# Nanobody substitutions against cytidine deaminase

The target is cytidine deaminase, the enzyme that converts cytidine to uridine. The site comprises its N-terminal helix and a neighbouring strand.

Target sequence: MKEEGLIGAAIEARLKAYAPHSKFKVGAALLTEDGRIFTGCNVENSSYGLSICAERVAVVKAVSEGCTRFTDLVLVADCEGICTPCGACRQVLFEFNQNMNITMLNLRGGKLEATVRELLPEAFELDH

Starting nanobody (VHH) sequence: QVQLVESGGGLVQAGGSLRLSCAASGFTFSDYYMAWFRRAPGKEREFVAAIYRDASVTFYTDSVKGRFTISRDHAKNTVSLQMNSLRPEDTAVYYCAAISPQYLVDREEKYDYWGQGTRVTVSA

Modelled complex:
Amino acid sequence: MKEEGLIGAAIEARLKAYAPHSKFKVGAALLTEDGRIFTGCNVENSSYGLSICAERVAVVKAVSEGCTRFTDLVLVADCEGICTPCGACRQVLFEFNQNMNITMLNLRGGKLEATVRELLPEAFELDH
Amino acid sequence: QVQLVESGGGLVQAGGSLRLSCAASGFTFSDYYMAWFRRAPGKEREFVAAIYRDASVTFYTDSVKGRFTISRDHAKNTVSLQMNSLRPEDTAVYYCAAISPQYLVDREEKYDYWGQGTRVTVSA
């Protein structure tokens, strides 16, 4: 039920995406260690470098409410392949939990599951 | 005063159908996820189905998938459960419940409001 419940929240969030330029809508659902859900959707800008991805929206909402310990993230988009986080967003997620479970769905039956570390294997966490 | 009032329970033969309804009042219905739980004789209460604020988003426990359909009507503040192809093991008291979107729908302890329940008996 955890995964399915997060998928539902991410699907609902995707419907609110602001994507007038690309028409590409992404939804995210982020689960905190204490069991709260924070959702996000992408917010495009005419200058695409200023766009904010769904998972980053979810993270900044959670942090703004004092939650920094995340366990699971679900991403959904309607596309033929699997939409995965970009490198910058992978690094954002890595900051909080490199072992966070990420489930990525294309809403056409495709699914990819990975940890943040698996998606960003060259983020060198050198020995300290 | 918050109320969730279930109706539509009764006795039905195996293979039959029933439609349960839940009338909600006293809270902002459109801000909540809604769910049905059930408690069979001698068993713990279990999750059956949930519907998100967007009525197209639903989830079902495996044993009812394809047989039960949850729906909601924001204008009437009602949630419904259409139960088809009923089996004796569906015999239970069915409860309507409301949960904040900040929690997973199967976390029974996180539900804010509960109905009194309506009894469904499915005879062999």

Numbering runs sequentially along each chain and follows no antibody scheme. All structures and binding effects here are computed predictions, not experimental observations.

At the start, the binder's CDR1 and CDR2 loops converge on target Glu12, CDR2 lies along the helix, and CDR3 reaches the strand at target Ile37. Each mutant is compared with the parent sequence, meaning the best design so far, and every substitution is in the binder.

## 1. Gln102Thr

After Gln102Thr, the binder is predicted to hold the target about as tightly as the parent sequence does. Both residues at this CDR3 position make a backbone-to-backbone hydrogen bond with target Ile37, which probably explains why the side chain can change. The parent sequence stays.

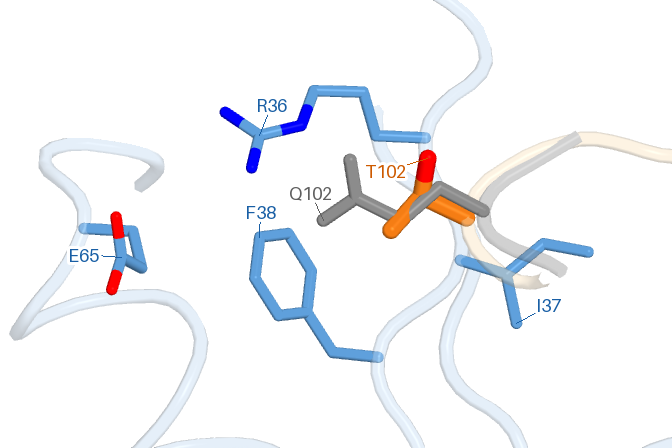
Gln102Thr, with the old side chain gray, the new one orange, and target Arg36, Ile37, Phe38 and Glu65 blue. In every panel, a dashed line is a polar contact in that particular model; the text goes by what most predictions agree on, which may be fewer bonds.

## 2. Tyr33Ile and Asp54Lys

After Tyr33Ile and Asp54Lys, the binder is expected to bind far more loosely. In the parent, CDR1 Tyr33 hydrogen-bonds to target Glu12, while CDR2 Asp54 bonds to that glutamate through its backbone and rests against it and target Leu15. The mutant cannot be placed reliably on the target, so its contacts are unknown. Neither substitution is kept.

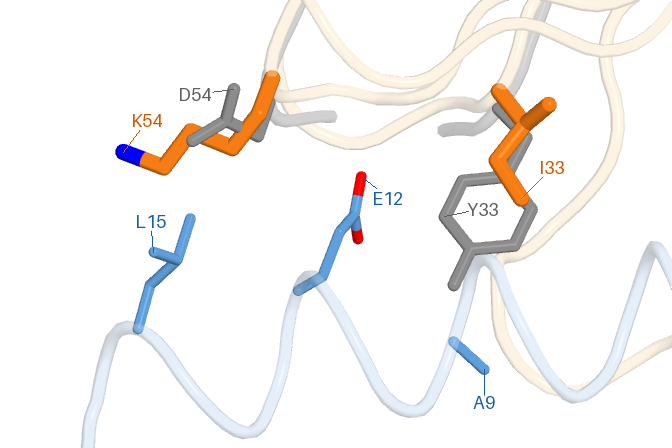
Tyr33Ile and Asp54Lys with target Ala9, Glu12 and Leu15.

## 3. Tyr33Ile

Tyr33Ile alone greatly weakens predicted binding. The hydrogen bond to target Glu12 disappears, and isoleucine finds no lasting contact in its place. Tyrosine's reach and hydroxyl apparently suit the carboxylate in a way a short hydrocarbon cannot. This loss could account for the previous result without any effect from binder Lys54. Tyr33 stays.

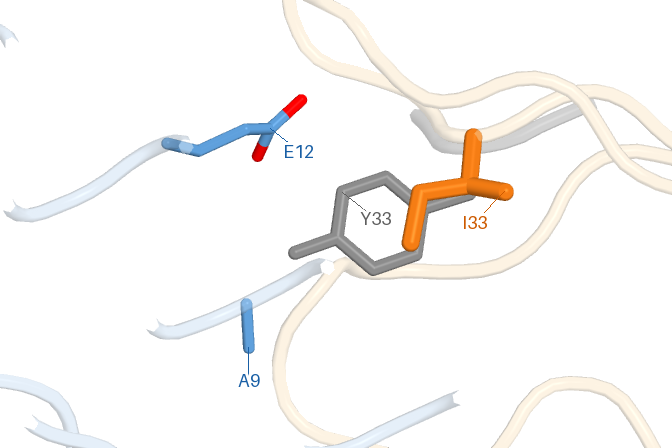
Tyr33Ile with target Ala9 and Glu12.

## 4. Tyr33Asn and Tyr52Ile

Tyr33Asn with Tyr52Ile appears to impair modelled binding severely. In the parent, CDR2 Tyr52 hydrogen-bonds to the backbone of target Gly5 and covers target Gly8, Ala9 and Glu12. Removing it along with binder Tyr33 plausibly costs two anchors on the helix, but the mutant has no dependable bound structure to confirm this. The pair is discarded.

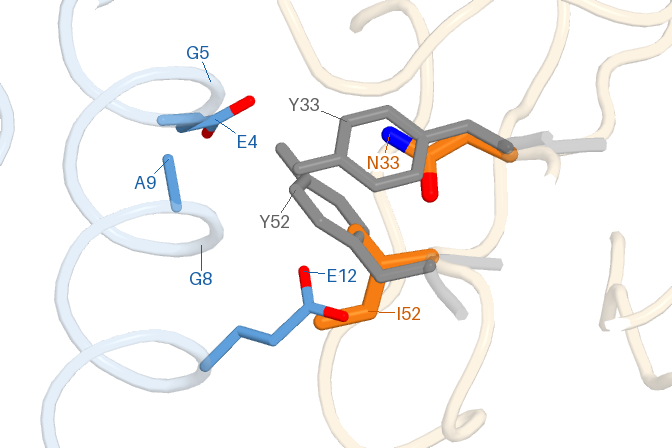
Tyr33Asn and Tyr52Ile with target Gly5, Gly8, Ala9 and Glu12.

## 5. Asp54Trp and Phe59His

With Asp54Trp and Phe59His in place, predicted binding falls. Binder Trp54 retains the contacts with target Glu12 and Leu15. Further along CDR2, Phe59 lies against target Glu4, Ile7 and Gly8, whereas histidine keeps only Glu4 and adds a hydrogen bond to its backbone. Binder Tyr103 also gains contact with target Arg36. Reduced nonpolar packing at position 59 may outweigh these gains, although the tryptophan could also be responsible. The parent sequence stays.

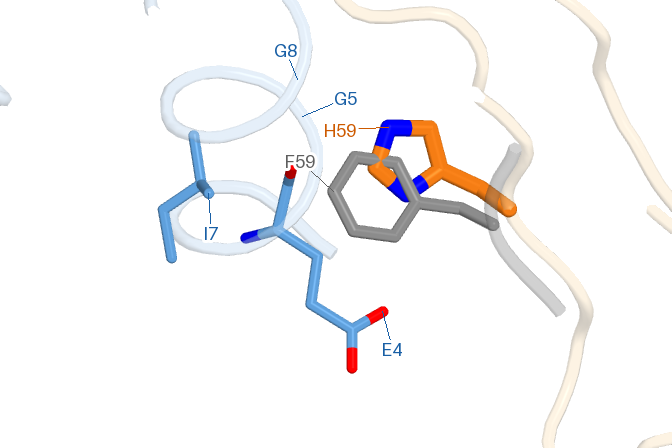
Phe59His with target Glu4, Gly5, Ile7 and Gly8.

## 6. Pro101Leu and Gln102Lys

The Pro101Leu and Gln102Lys mutant is predicted to bind far less strongly. In the parent, CDR3 Pro101 only grazes target Ile37, to which binder Gln102 makes its backbone bond. The mutant's placement is uncertain. Proline may help shape the loop, or lysine may be unwelcome near target Arg36, but the effects cannot be separated. Both are dropped.

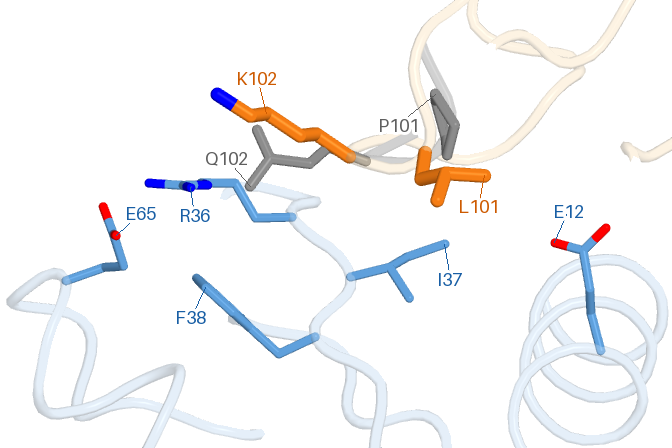
Pro101Leu and Gln102Lys with target Arg36, Ile37 and Phe38.

## 7. Asp106His and Lys110Arg

After Asp106His and Lys110Arg, the binder is predicted to hold the target more tightly than the parent sequence does. In CDR3, Asp106 touches only target Met1, while histidine also reaches target Lys2. Binder Lys110 has no persistent partner, but arginine hydrogen-bonds to the backbone of target Asp34, a role suited to its broad guanidinium group. Binder Tyr103 also settles against target Arg36. The wider CDR3 footprint plausibly explains the gain, though neither substitution is isolated. Both enter the parent sequence.

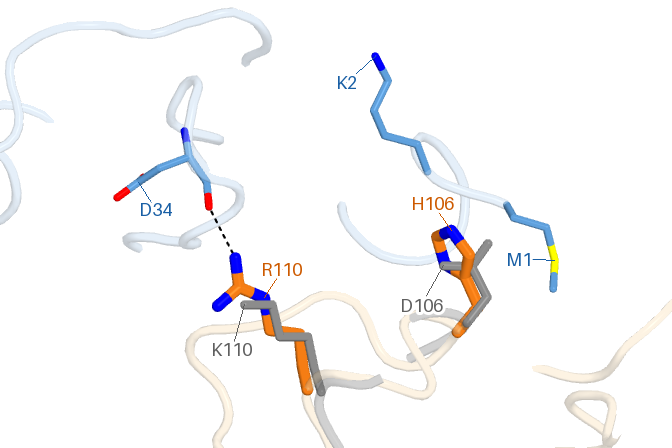
Asp106His and Lys110Arg with target Met1, Lys2 and Asp34.

## 8. Asp54Asn

After Asp54Asn, the binder is expected to bind about as before. Asparagine keeps the backbone hydrogen bond and packing with target Glu12 but loses contact with target Leu15. Neither that contact nor the negative charge seems essential here. The parent sequence keeps Asp54.

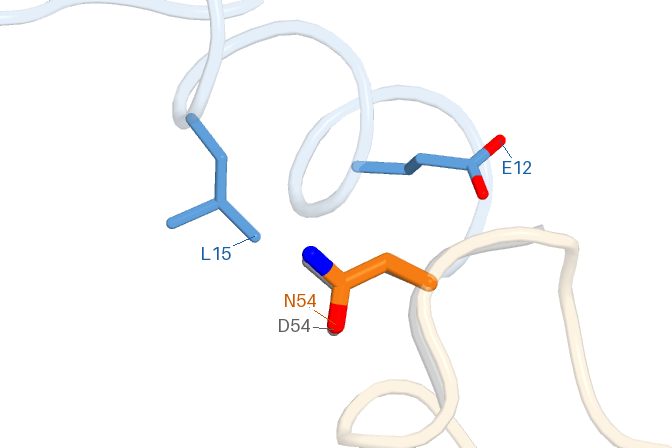
Asp54Asn with target Glu12 and Leu15.

## 9. Ser56Arg and Phe59Asp

Ser56Arg with Phe59Asp weakens computed binding. CDR2 position 56 merely brushes target Leu15 with either side chain. Binder Phe59, which in the current parent rests on target Met1 and Glu4, becomes an aspartate that scarcely reaches target Glu4 and Gly5. Binder His106 gains contact with target Glu4, while binder Tyr103 loses target Arg36. Lost packing and a carboxylate near a glutamate are plausible causes, though the arginine cannot be excluded. Neither substitution is kept.

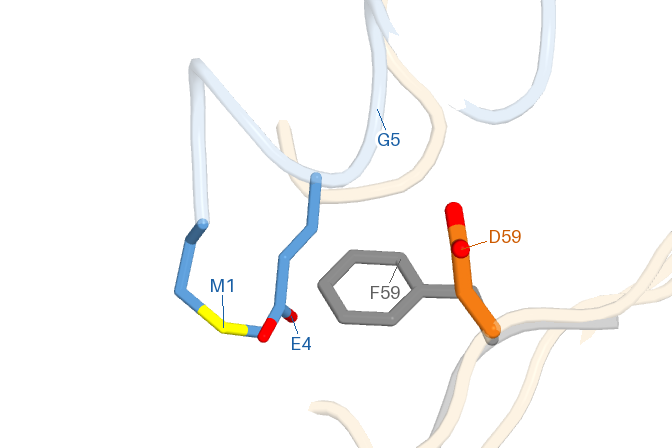
Phe59Asp with target Met1, Glu4 and Gly5.

## 10. Tyr33Leu and Tyr52Arg

Tyr33Leu with Tyr52Arg appears to impair predicted binding greatly. Binder Leu33 loses the hydrogen bond to target Glu12 and makes no stable contact. Binder Arg52 still covers target Gly8, Ala9 and Glu12, and trades the hydrogen bond to target Gly5 for a salt bridge with Glu12. Elsewhere, binder Gln102 gains a hydrogen bond to target Arg36, and binder Phe59 leaves target Met1. The new polar contacts apparently cannot replace what the tyrosines provide. The parent sequence stays.

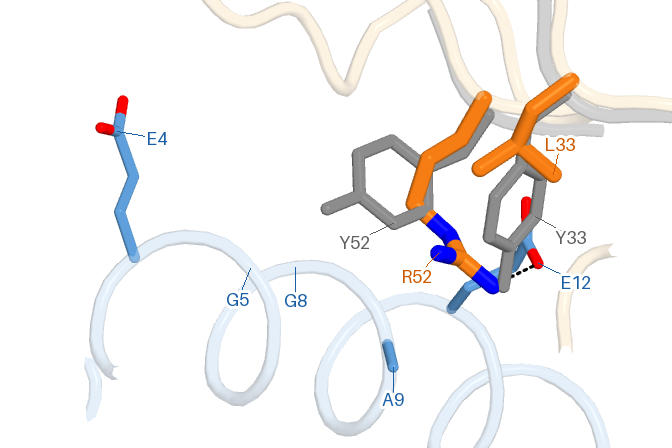
Tyr33Leu and Tyr52Arg with target Gly5, Gly8, Ala9 and Glu12.

## 11. Gln102His

With Gln102His in place, predicted binding stays about level. Histidine preserves the backbone pairing with target Ile37, adds another hydrogen bond to that backbone and leans on target Phe38. The extra contacts bring no evident benefit, consistent with this position working mainly through its main chain. Gln102 stays.

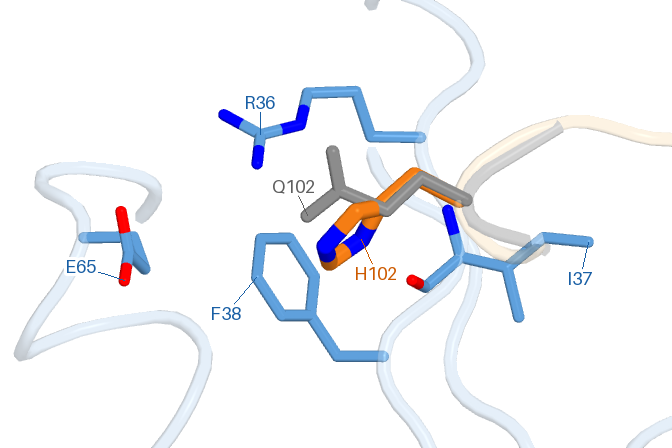
Gln102His with target Arg36, Ile37 and Phe38.

## 12. Phe59Leu

The Phe59Leu mutant is predicted to bind more strongly. Leucine sits against target Met1 and Glu4 just as phenylalanine does, so the contacts alone do not explain the gain. A smaller aliphatic group may fit better against the methionine and the glutamate's carbon chain. Leu59 enters the parent sequence.

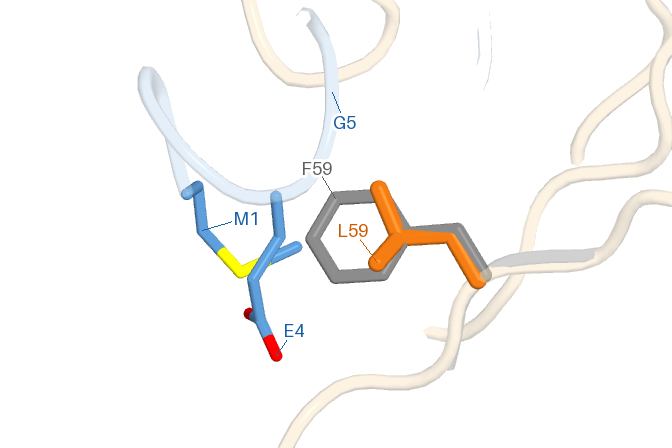
Phe59Leu with target Met1, Glu4 and Gly5.

## 13. Tyr52Gly

After Tyr52Gly, the modelled binder holds the target far more loosely than the parent sequence does. Glycine gives up the hydrogen bond to target Gly5 and the packing across target Gly8, Ala9 and Glu12, leaving only a glancing contact with Glu12. Binder Tyr33 now packs against that glutamate, and binder Asp62 is no longer near the like charge of target Glu4, but these shifts do not compensate. The helix's small residues probably offer a flat seat that the tyrosine ring fills well. Tyr52 stays.

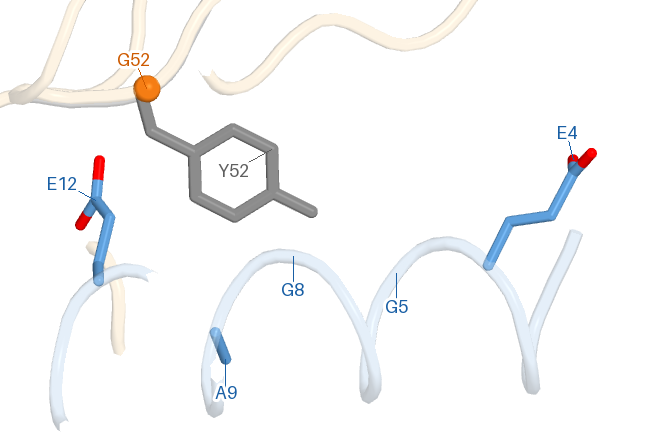
Tyr52Gly with target Gly5, Gly8, Ala9 and Glu12.

## 14. Asp54Arg and Gln102Tyr

After Asp54Arg and Gln102Tyr, the binder is expected to bind more loosely. Binder Arg54 keeps the contacts with target Glu12 and Leu15, while binder Tyr102 keeps the bond to target Ile37 and adds packing against target Phe38. These contacts do not account for the decline. One possibility is excess positive charge, since neighbouring binder Arg53 already lies near target Lys16 in the starting design. The pair is discarded.

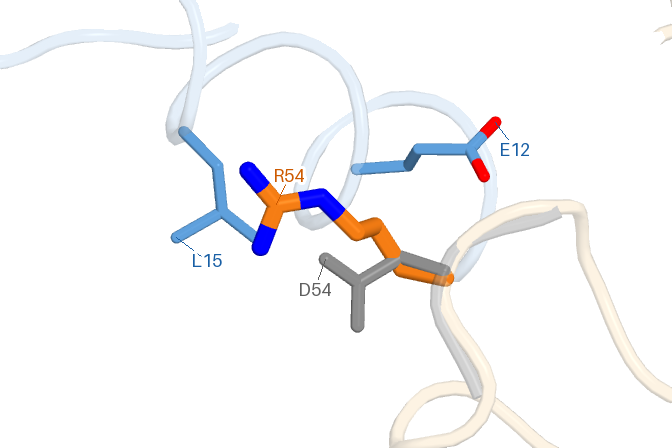
Asp54Arg with target Glu12 and Leu15.

## 15. Asp54Glu and Arg107Lys

Asp54Glu with Arg107Lys strengthens predicted binding. Binder Glu54 makes the same backbone bond to target Glu12 and touches the same residues, Glu12 and Leu15. CDR3 position 107 has no persistent target contact before or after. Glutamate's extra length might improve the fit, or lysine might act indirectly through the loop, but the contacts leave the cause open. Both enter the parent sequence.

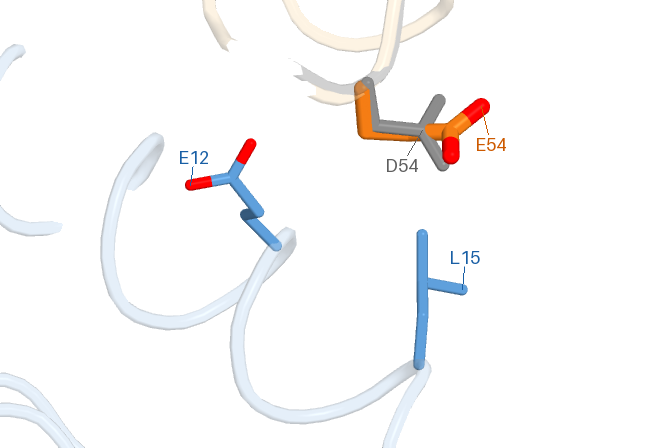
Asp54Glu with target Glu12 and Leu15.

## 16. Pro101Gly and Leu104Gly

Pro101Gly with Leu104Gly appears to impair computed binding severely. In the parent, CDR3 Leu104 nestles between helix and strand against target Lys2, Gly5, Leu6, Leu31 and Ile37, while binder Pro101 just skims Ile37. No reliable bound arrangement emerges for the mutant. The glycines probably remove a hydrophobic anchor and loosen the loop, in unknown proportions. Neither is kept.

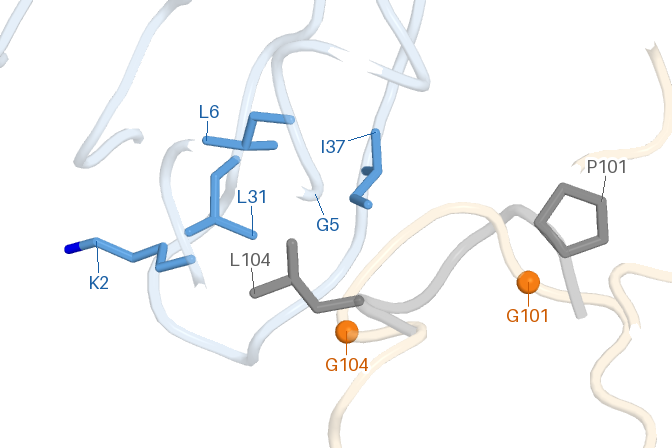
Pro101Gly and Leu104Gly laid onto the parent's pose, with target Lys2, Gly5, Leu6, Leu31 and Ile37.

## Final design

The best design is mutant 15, which carries Asp54Glu, Phe59Leu, Asp106His, Arg107Lys and Lys110Arg. It is predicted to bind far better than the starting nanobody, and its interface is modelled with confidence.

Final sequence: QVQLVESGGGLVQAGGSLRLSCAASGFTFSDYYMAWFRRAPGKEREFVAAIYREASVTLYTDSVKGRFTISRDHAKNTVSLQMNSLRPEDTAVYYCAAISPQYLVHKEERYDYWGQGTRVTVSA

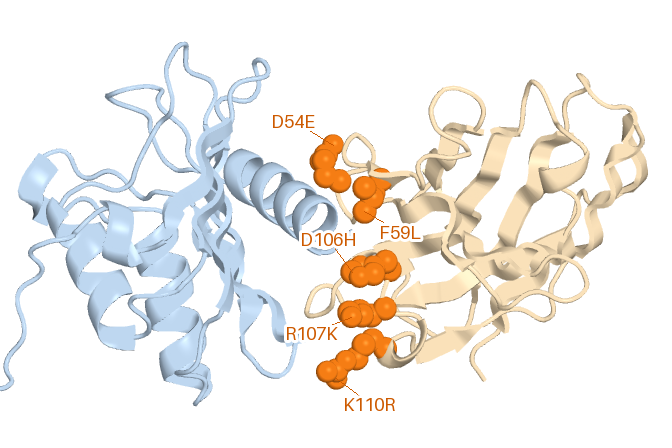
The whole final complex, with the target pale blue, the binder pale orange and the side chains that differ from the start as orange spheres.

## What this target wants from a binder

The predictions favor tyrosines at binder positions 33 and 52, one to hydrogen-bond to target Glu12 and the other to cover the helix at target Gly5, Gly8 and Ala9. Binder Arg53 and Lys65 add salt bridges to target Glu12 and Glu4, respectively, though neither is varied. In CDR3, the predictions favor keeping Pro101 and the hydrophobic Leu104, on evidence from paired substitutions only.

Around this core, they favor a nonpolar residue at binder position 59, with leucine ahead of phenylalanine. His106 with Arg110 extends the binder's reach to target Lys2 and Asp34, and binder Glu54 with Lys107 is likewise favored as a pair. Binder position 102 bonds through its backbone and accepts glutamine, threonine or histidine.

The clearest thing to avoid is replacing either tyrosine anchor or putting glycines at both 101 and 104. Mutants with histidine or aspartate at 59, or a bulky or positive residue at 54, are also predicted to bind less well, although each carries a second substitution that may share the cost.